# Substitutions in a minibinder for molybdopterin synthase

The target is the catalytic subunit of a bacterial molybdopterin synthase.

Target sequence: MTSGMGAAVYFSGVVRGSEDAQPISAIEYECFRPMAEHQFHQLFDELERRWPVESVRLVHRIGVVQVNEQSLWVEVVAPHRGEAFVACQWLIDEMKRVVPIWKKPQP

Starting binder sequence: MNKEEMIKRVEELIKEYEGANEEEFKEKKADFINDDDGIILVSFDKENGLLSSPGWKLLQAVLNDEDFETQKKVMLEGLEARKKELEK

In silico complex, binder last:
Amino acid sequence: MTSGMGAAVYFSGVVRGSEDAQPISAIEYECFRPMAEHQFHQLFDELERRWPVESVRLVHRIGVVQVNEQSLWVEVVAPHRGEAFVACQWLIDEMKRVVPIWKKPQP
Amino acid sequence: MNKEEMIKRVEELIKEYEGANEEEFKEKKADFINDDDGIILVSFDKENGLLSSPGWKLLQAVLNDEDFETQKKVMLEGLEARKKELEK
Repeated sequence: MTSGMGAAVYFSGVVRGSEDAQPISAIEYECFRPMAEHQFHQLFDELERRWPVESVRLVHRIGVVQVNEQSLWVEVVAPHRGEAFVACQWLIDEMKRVVPIWKKPQP
Repeated sequence: MNKEEMIKRVEELIKEYEGANEEEFKEKKADFINDDDGIILVSFDKENGLLSSPGWKLLQAVLNDEDFETQKKVMLEGLEARKKELEK
């Protein structure tokens, strides 16, 4: 990252202590990884078509994630903050809609 | 898990699989393809393009009927690339 960088947006998803108004101790994340990765590849193709992002990084944990631990990290780097924020929000919203990562709350 | 912990886990996986013989590798590879290091990491940048996960790369080698040595090599190269990406 050199001259020309204008904005970096970071998002952190944290497991909360309740799910559907029920207290929980953790969430177990499961996925069928080949299908999930296929969907992420398609999302990243669409994201780079829509916005002039310089780079995108997304990390999602799989398995048991305790309350108050981070389960999702996203970084979007773009020339201007508007593009970075919009792309980041879009990516997270679309990931939740189409990527087959399932939550199994643990009492 | 923070950046340093993720890097350490990738390093542990490299050591584990680097020493694996064919039977050990065969026993573990399906789990690796589905859970590779307990995270999904997807990244893109203009210089390097889209980074595929080590598990994705291993799956492609399996589907292409590559031999054990090639499957192991591709997976380890993917883990090294993931380590490099995390180190940024």

Every structure and binding effect described here is computed rather than measured.

## L41I, W56F and L58F

What happens when three hydrophobic binder residues change shape?

Result: The design ranks far lower than the starting sequence. Originally, binder Leu41 rests on target Val59, and binder Trp56 lies against target Pro34, Glu37, His38 and His41, while binder Leu58 makes no lasting contact. The variant cannot be placed reliably, and no single substitution can be blamed.

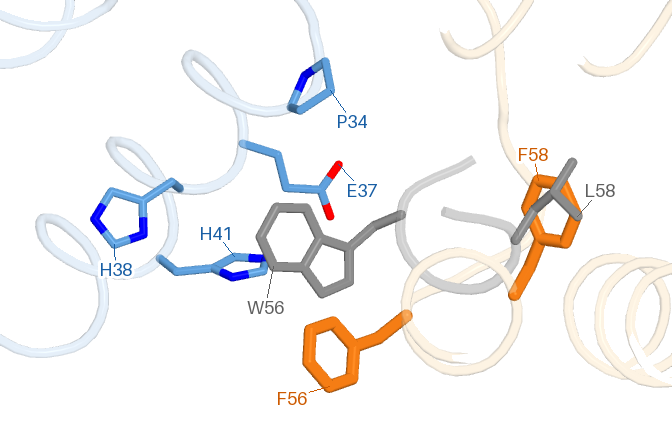
W56F and L58F overlaid on the earlier pose near target Pro34, Glu37, His38 and His41, with old side chains gray, new ones orange and target residues blue. These views use one predicted model apiece and draw its polar contacts as dashes; a bond that most other predictions lack is treated as absent in the text.

## M1A, K46F and S53P

How does the binder respond to three loop substitutions?

Result: The calculation disfavors them. In the parent sequence, binder Lys46 shares a backbone hydrogen bond with target Glu54, binder Ser53 hydrogen-bonds to target Glu37, and binder Met1 only grazes the surface. Proline lacks serine's hydroxyl and backbone NH, which may matter, but the new binding geometry is uncertain.

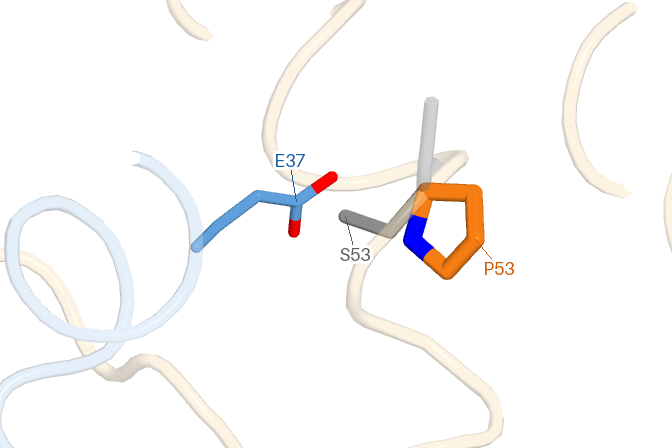
S53P overlaid on the earlier pose, beside target Glu37.

## S53W

What if binder Ser53 alone becomes tryptophan?

Result: This is predicted to impair binding severely. The hydroxyl beside target Glu37 gives way to a bulky ring, and no dependable complex emerges. The loop may need a small polar residue here.

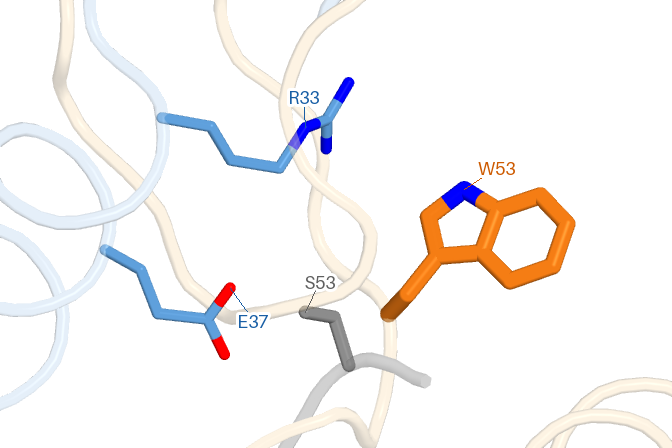
S53W superimposed on the earlier pose, with target Arg33 and Glu37.

## N34W, V42F and L50Y

What do three new aromatic side chains do?

Result: The combination ranks much worse. Beforehand, binder Asn34 has a backbone hydrogen bond with target Arg33, binder Val42 touches target Phe40 and Phe44, and binder Leu50 touches target His41 and Phe44. Larger rings could crowd these sites, though the variant's placement is too uncertain to tell.

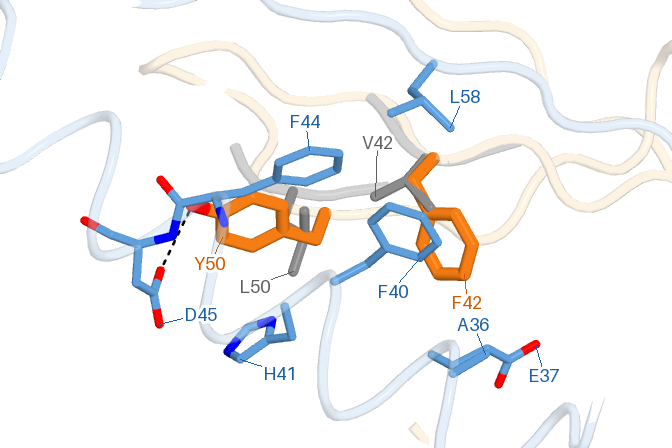
V42F and L50Y near target Phe40, His41, Phe44 and Leu58.

## S43A

Does the hydroxyl of binder Ser43 matter?

Result: The design ranks higher without it and becomes the parent sequence. Like serine, alanine sits against target Arg57, so the contacts do not explain the gain.

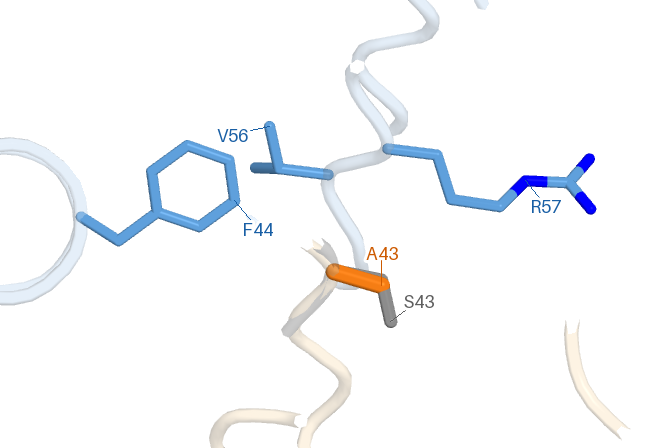
S43A with target Phe44, Val56 and Arg57.

## S53A

How does the same substitution fare at binder Ser53?

Result: It is strongly disfavored by the calculation. Alanine cannot make serine's side-chain hydrogen bond to target Glu37, and the binder finds no convincing position. Since both alanine and tryptophan fare badly, bulk alone is an unlikely explanation, and the hydroxyl probably contributes.

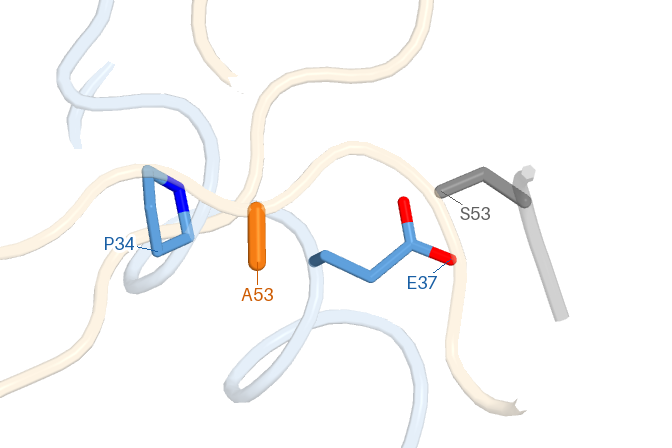
S53A laid over the earlier pose, near target Pro34 and Glu37.

## N34E

What does a negative charge do at binder position 34?

Result: The design ranks far below the parent sequence. Asn34, in the binder's second helix, makes a backbone hydrogen bond with target Arg33. Glutamate might seem a natural partner for arginine, but no reliable complex is predicted, and the cause is unclear.

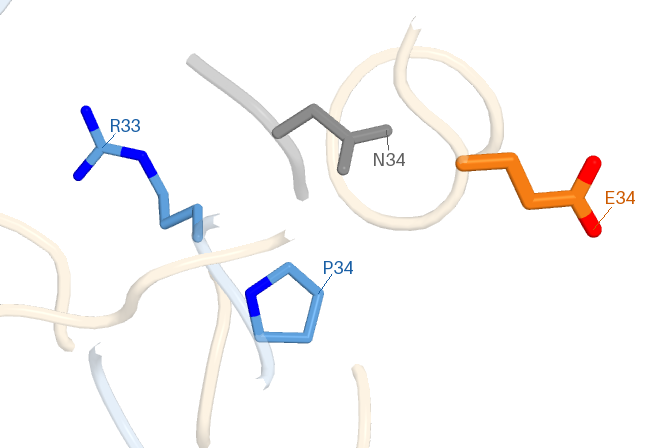
N34E overlaid on the earlier pose, beside target Arg33 and Pro34.

## L41F, F44Y and S53A

What if two strand substitutions accompany S53A?

Result: Predicted binding is greatly impaired. In the parent sequence, binder Leu41 meets target Val59, while binder Phe44 meets the target's own Phe44, Glu48 and Val53. The new arrangement is unresolved. Because S53A is already damaging alone, this says little about its companions.

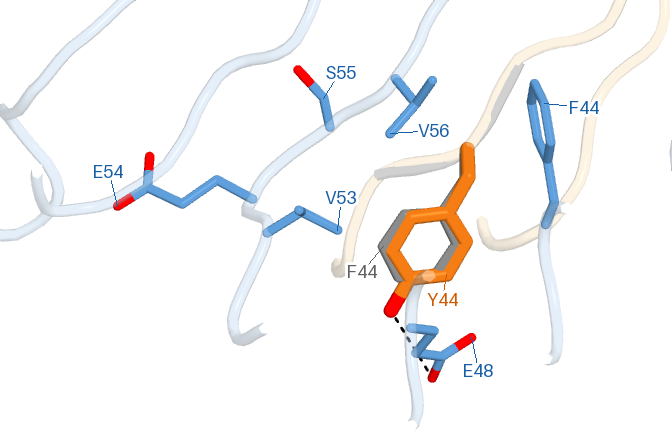
F44Y near target Phe44, Glu48, Val53 and Val56.

## G38N

What happens when binder Gly38 gains a side chain?

Result: The calculation heavily disfavors asparagine. Gly38 sits just before the binder's first strand and pairs its backbone with target Ile62, whereas the variant has no well-defined docking position. Glycine may permit a turn or close approach that asparagine hinders.

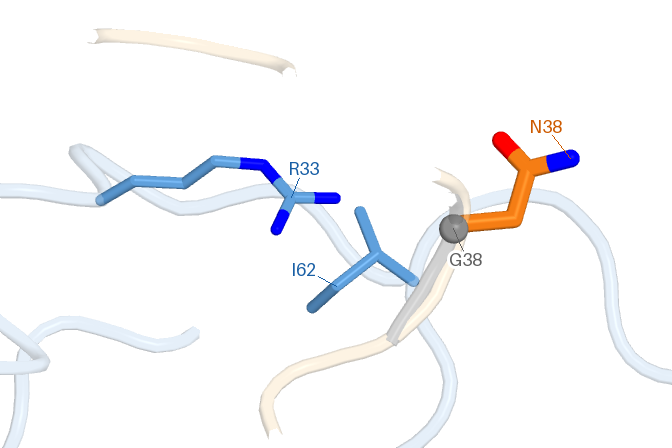
G38N with target Arg33 and Ile62.

## L41K

Can lysine stand in for binder Leu41?

Result: This design ranks much lower. Leucine offers target Val59 a branched, nonpolar surface, which a flexible, charged lysine probably matches poorly. The modelled complex becomes unreliable.

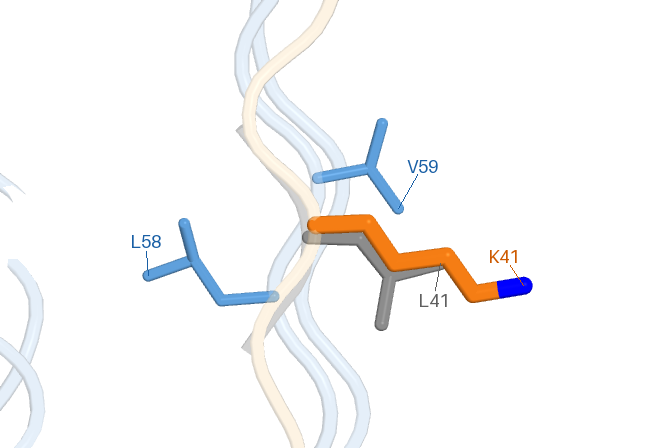
L41K beside target Leu58 and Val59.

## L41I

And what about isoleucine at that position?

Result: It also ranks far worse. Isoleucine keeps leucine's size and hydrophobicity but branches closer to the backbone, and the binder no longer settles clearly against target Val59. Together with L41K, this suggests that leucine's particular shape matters.

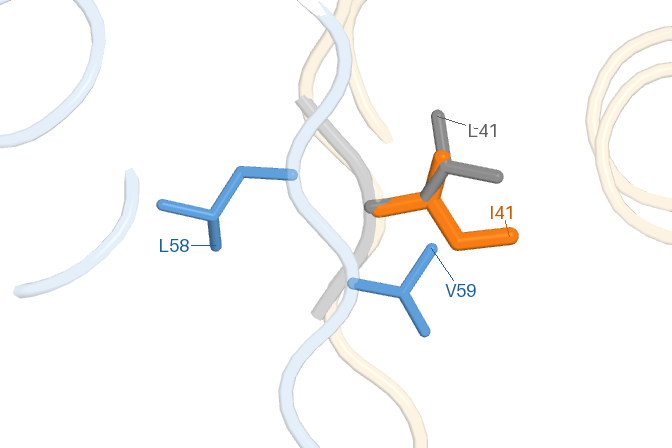
L41I beside target Leu58 and Val59.

## R82M

What follows from removing the charge at binder Arg82?

Result: R82M is predicted to improve binding and joins S43A in the parent sequence. Arg82, in the binder's fourth helix, lies near target Arg33. Methionine makes no persistent target contact, so relief of charge repulsion is a plausible explanation.

Contacts also shift elsewhere. Binder Phe32 gains packing and a backbone hydrogen bond with target Arg33, and binder Met1 settles against target Arg61. Meanwhile, binder Ile40 leaves target Ile101, and binder Ser53 loses its hydrogen bonds to target Glu37, so that particular pairing appears dispensable here.

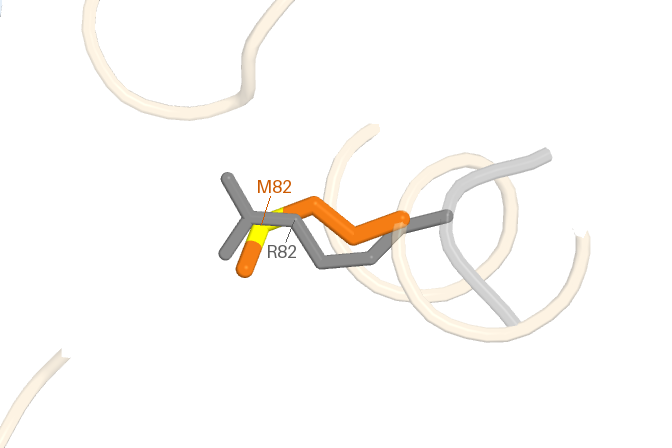
R82M, with no target residue near enough to be shown.

## K46T

How does threonine compare with binder Lys46?

Result: Threonine ranks lower. Both residues touch target Glu54 and pair with its backbone, and the variant adds a contact between binder Asp35 and target Cys31. Nothing in these contacts accounts for the decline.

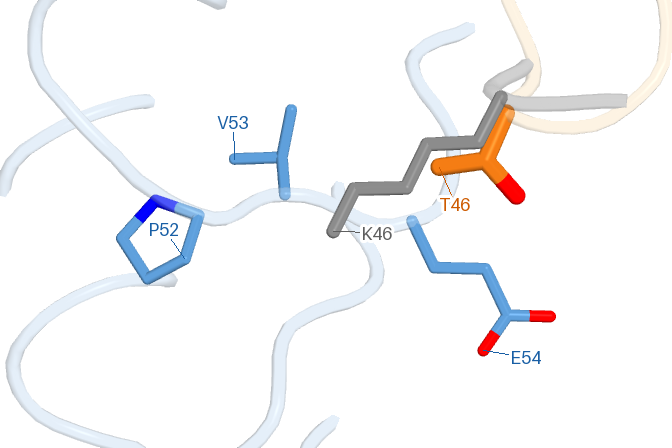
K46T with target Pro52, Val53 and Glu54.

## D36F

What if binder Asp36 becomes phenylalanine?

Result: The substitution is sharply disfavored by the calculation. Aspartate only brushes target Ile62 and Gly63, yet the variant cannot be positioned with confidence. A small, charged residue may help this loop hold its shape.

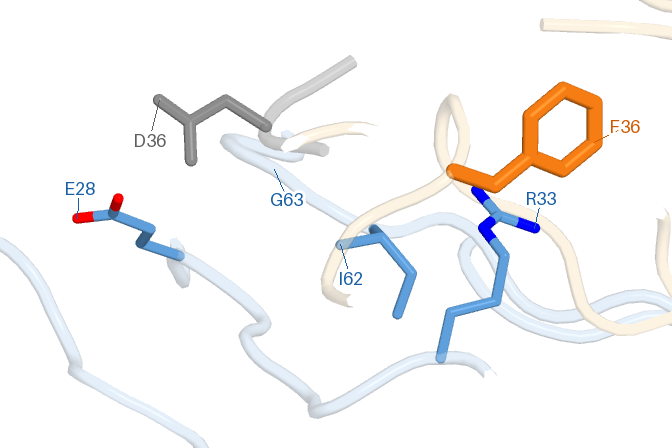
D36F superimposed on the earlier pose, near target Glu28, Arg33, Ile62 and Gly63.

## I33T, L41D and A43E

How do three polar replacements affect the binder?

Result: They are predicted to impair binding greatly. In the parent sequence, binder Ile33 nestles against target Phe32 and Pro34 and shares a backbone hydrogen bond with target Arg33. Binder Leu41 and Ala43 make only light contact at this stage. Lost hydrophobic packing or a destabilized strand could explain why the variant has no clear binding mode.

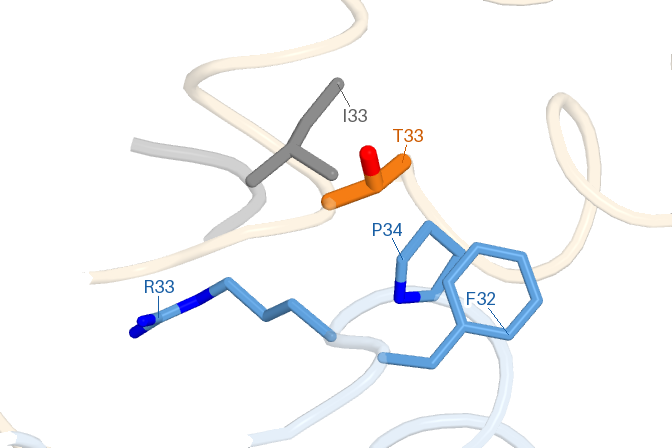
I33T with target Phe32, Arg33 and Pro34.

## I33L, F44Y and W56L

What comes of combining an isomer, an added hydroxyl and a smaller hydrophobic residue?

Result: The design ranks far higher, and all three substitutions enter the parent sequence. Binder Leu33 keeps isoleucine's contacts with target Phe32, Arg33 and Pro34. Binder Tyr44 likewise retains the packing against target Phe44, Glu48 and Val53 and the backbone bond to target Val56.

The visible difference is at binder position 56. Just before this change, tryptophan touches target His38 and has a backbone hydrogen bond with target Glu37. Leucine keeps both and also lies against target Pro34, Glu37 and His41. It may fit this helix better, but the gain cannot be assigned to one substitution.

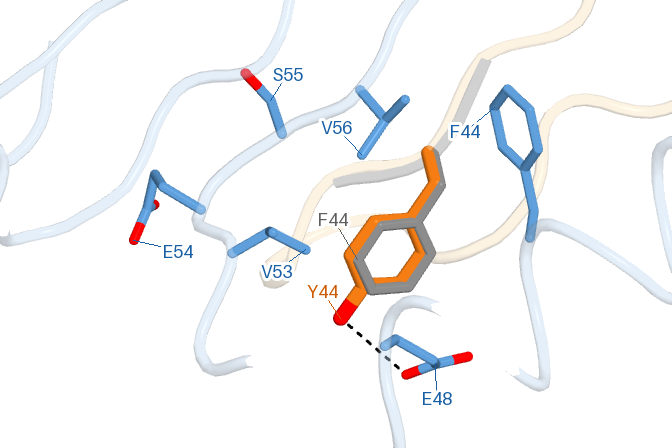
F44Y among target Phe44, Glu48, Val53 and Val56.

## I39A

What happens when binder Ile39 is trimmed to alanine?

Result: The design ranks much worse. The backbone hydrogen bond to target Arg33 survives, but contact with target Val59 and Arg61 disappears. Alanine is probably too short to cover the valine and the nonpolar stem of the arginine.

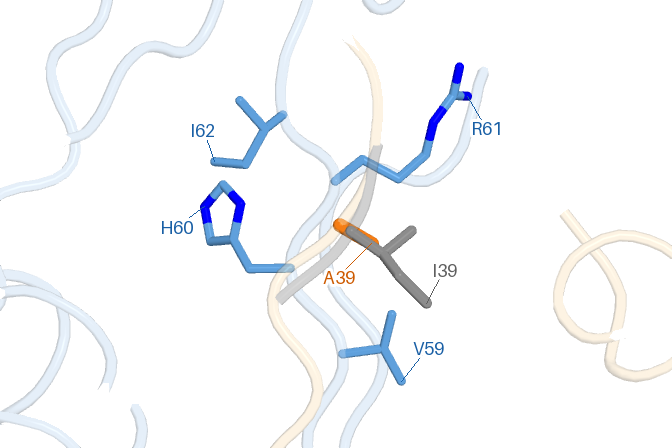
I39A with target Val59, His60, Arg61 and Ile62.

## The design with I33L, S43A, F44Y, W56L and R82M

The best design carries these five substitutions and ranks far above the start, with a confidently predicted interface.

Final sequence: MNKEEMIKRVEELIKEYEGANEEEFKEKKADFLNDDDGIILVAYDKENGLLSSPGLKLLQAVLNDEDFETQKKVMLEGLEAMKKELEK

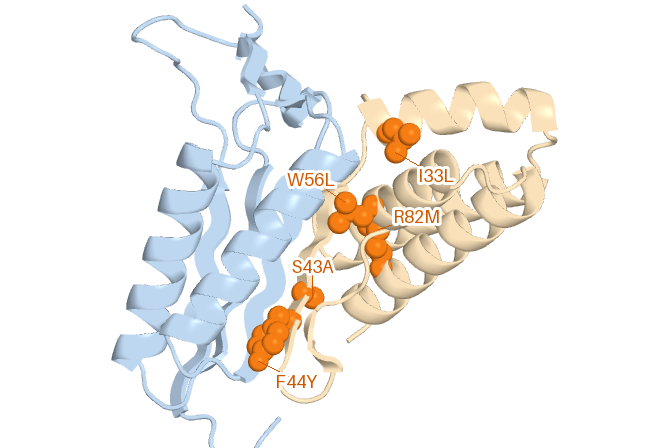
The final complex, with the target pale blue, the binder pale orange and the substituted side chains as orange spheres.

## What this target wants from a binder

The predictions favor a binder strand that pairs with the target's own. Binder Gly38, Ile40, Val42, Tyr44 and Lys46 form backbone hydrogen bonds with target Ile62, His60, Leu58, Val56 and Glu54, respectively. On one face, binder Ile39 and Leu41 cover target Val59, where the calculations prefer a sizable hydrophobic residue at 39 and leucine specifically at 41. On the other, aliphatic side chains at binder positions 40 and 42 and an aromatic ring at 44 cover the patch around target Phe40 and Phe44.

The favored design also sets binder leucines 33, 50, 56 and 59 against the target's helix and preceding loop, from Phe32 to Phe44. Near target Arg33, it has a neutral residue at binder position 82 and a salt bridge from binder Asp36. Binder Glu85 forms another with target Arg57. Serine is preferred at binder position 53, where it ends up hydrogen-bonded to target His41, as are alanine at 43 and lysine at 46.

In the binder, the predictions argue against replacing Gly38 or Ser53, shortening Ile39, swapping Leu41 even for its isomer, or putting glutamate at 34 or phenylalanine at 36. They also suggest avoiding positive charge near target Arg33 and adding several large rings at once to sites that are already filled.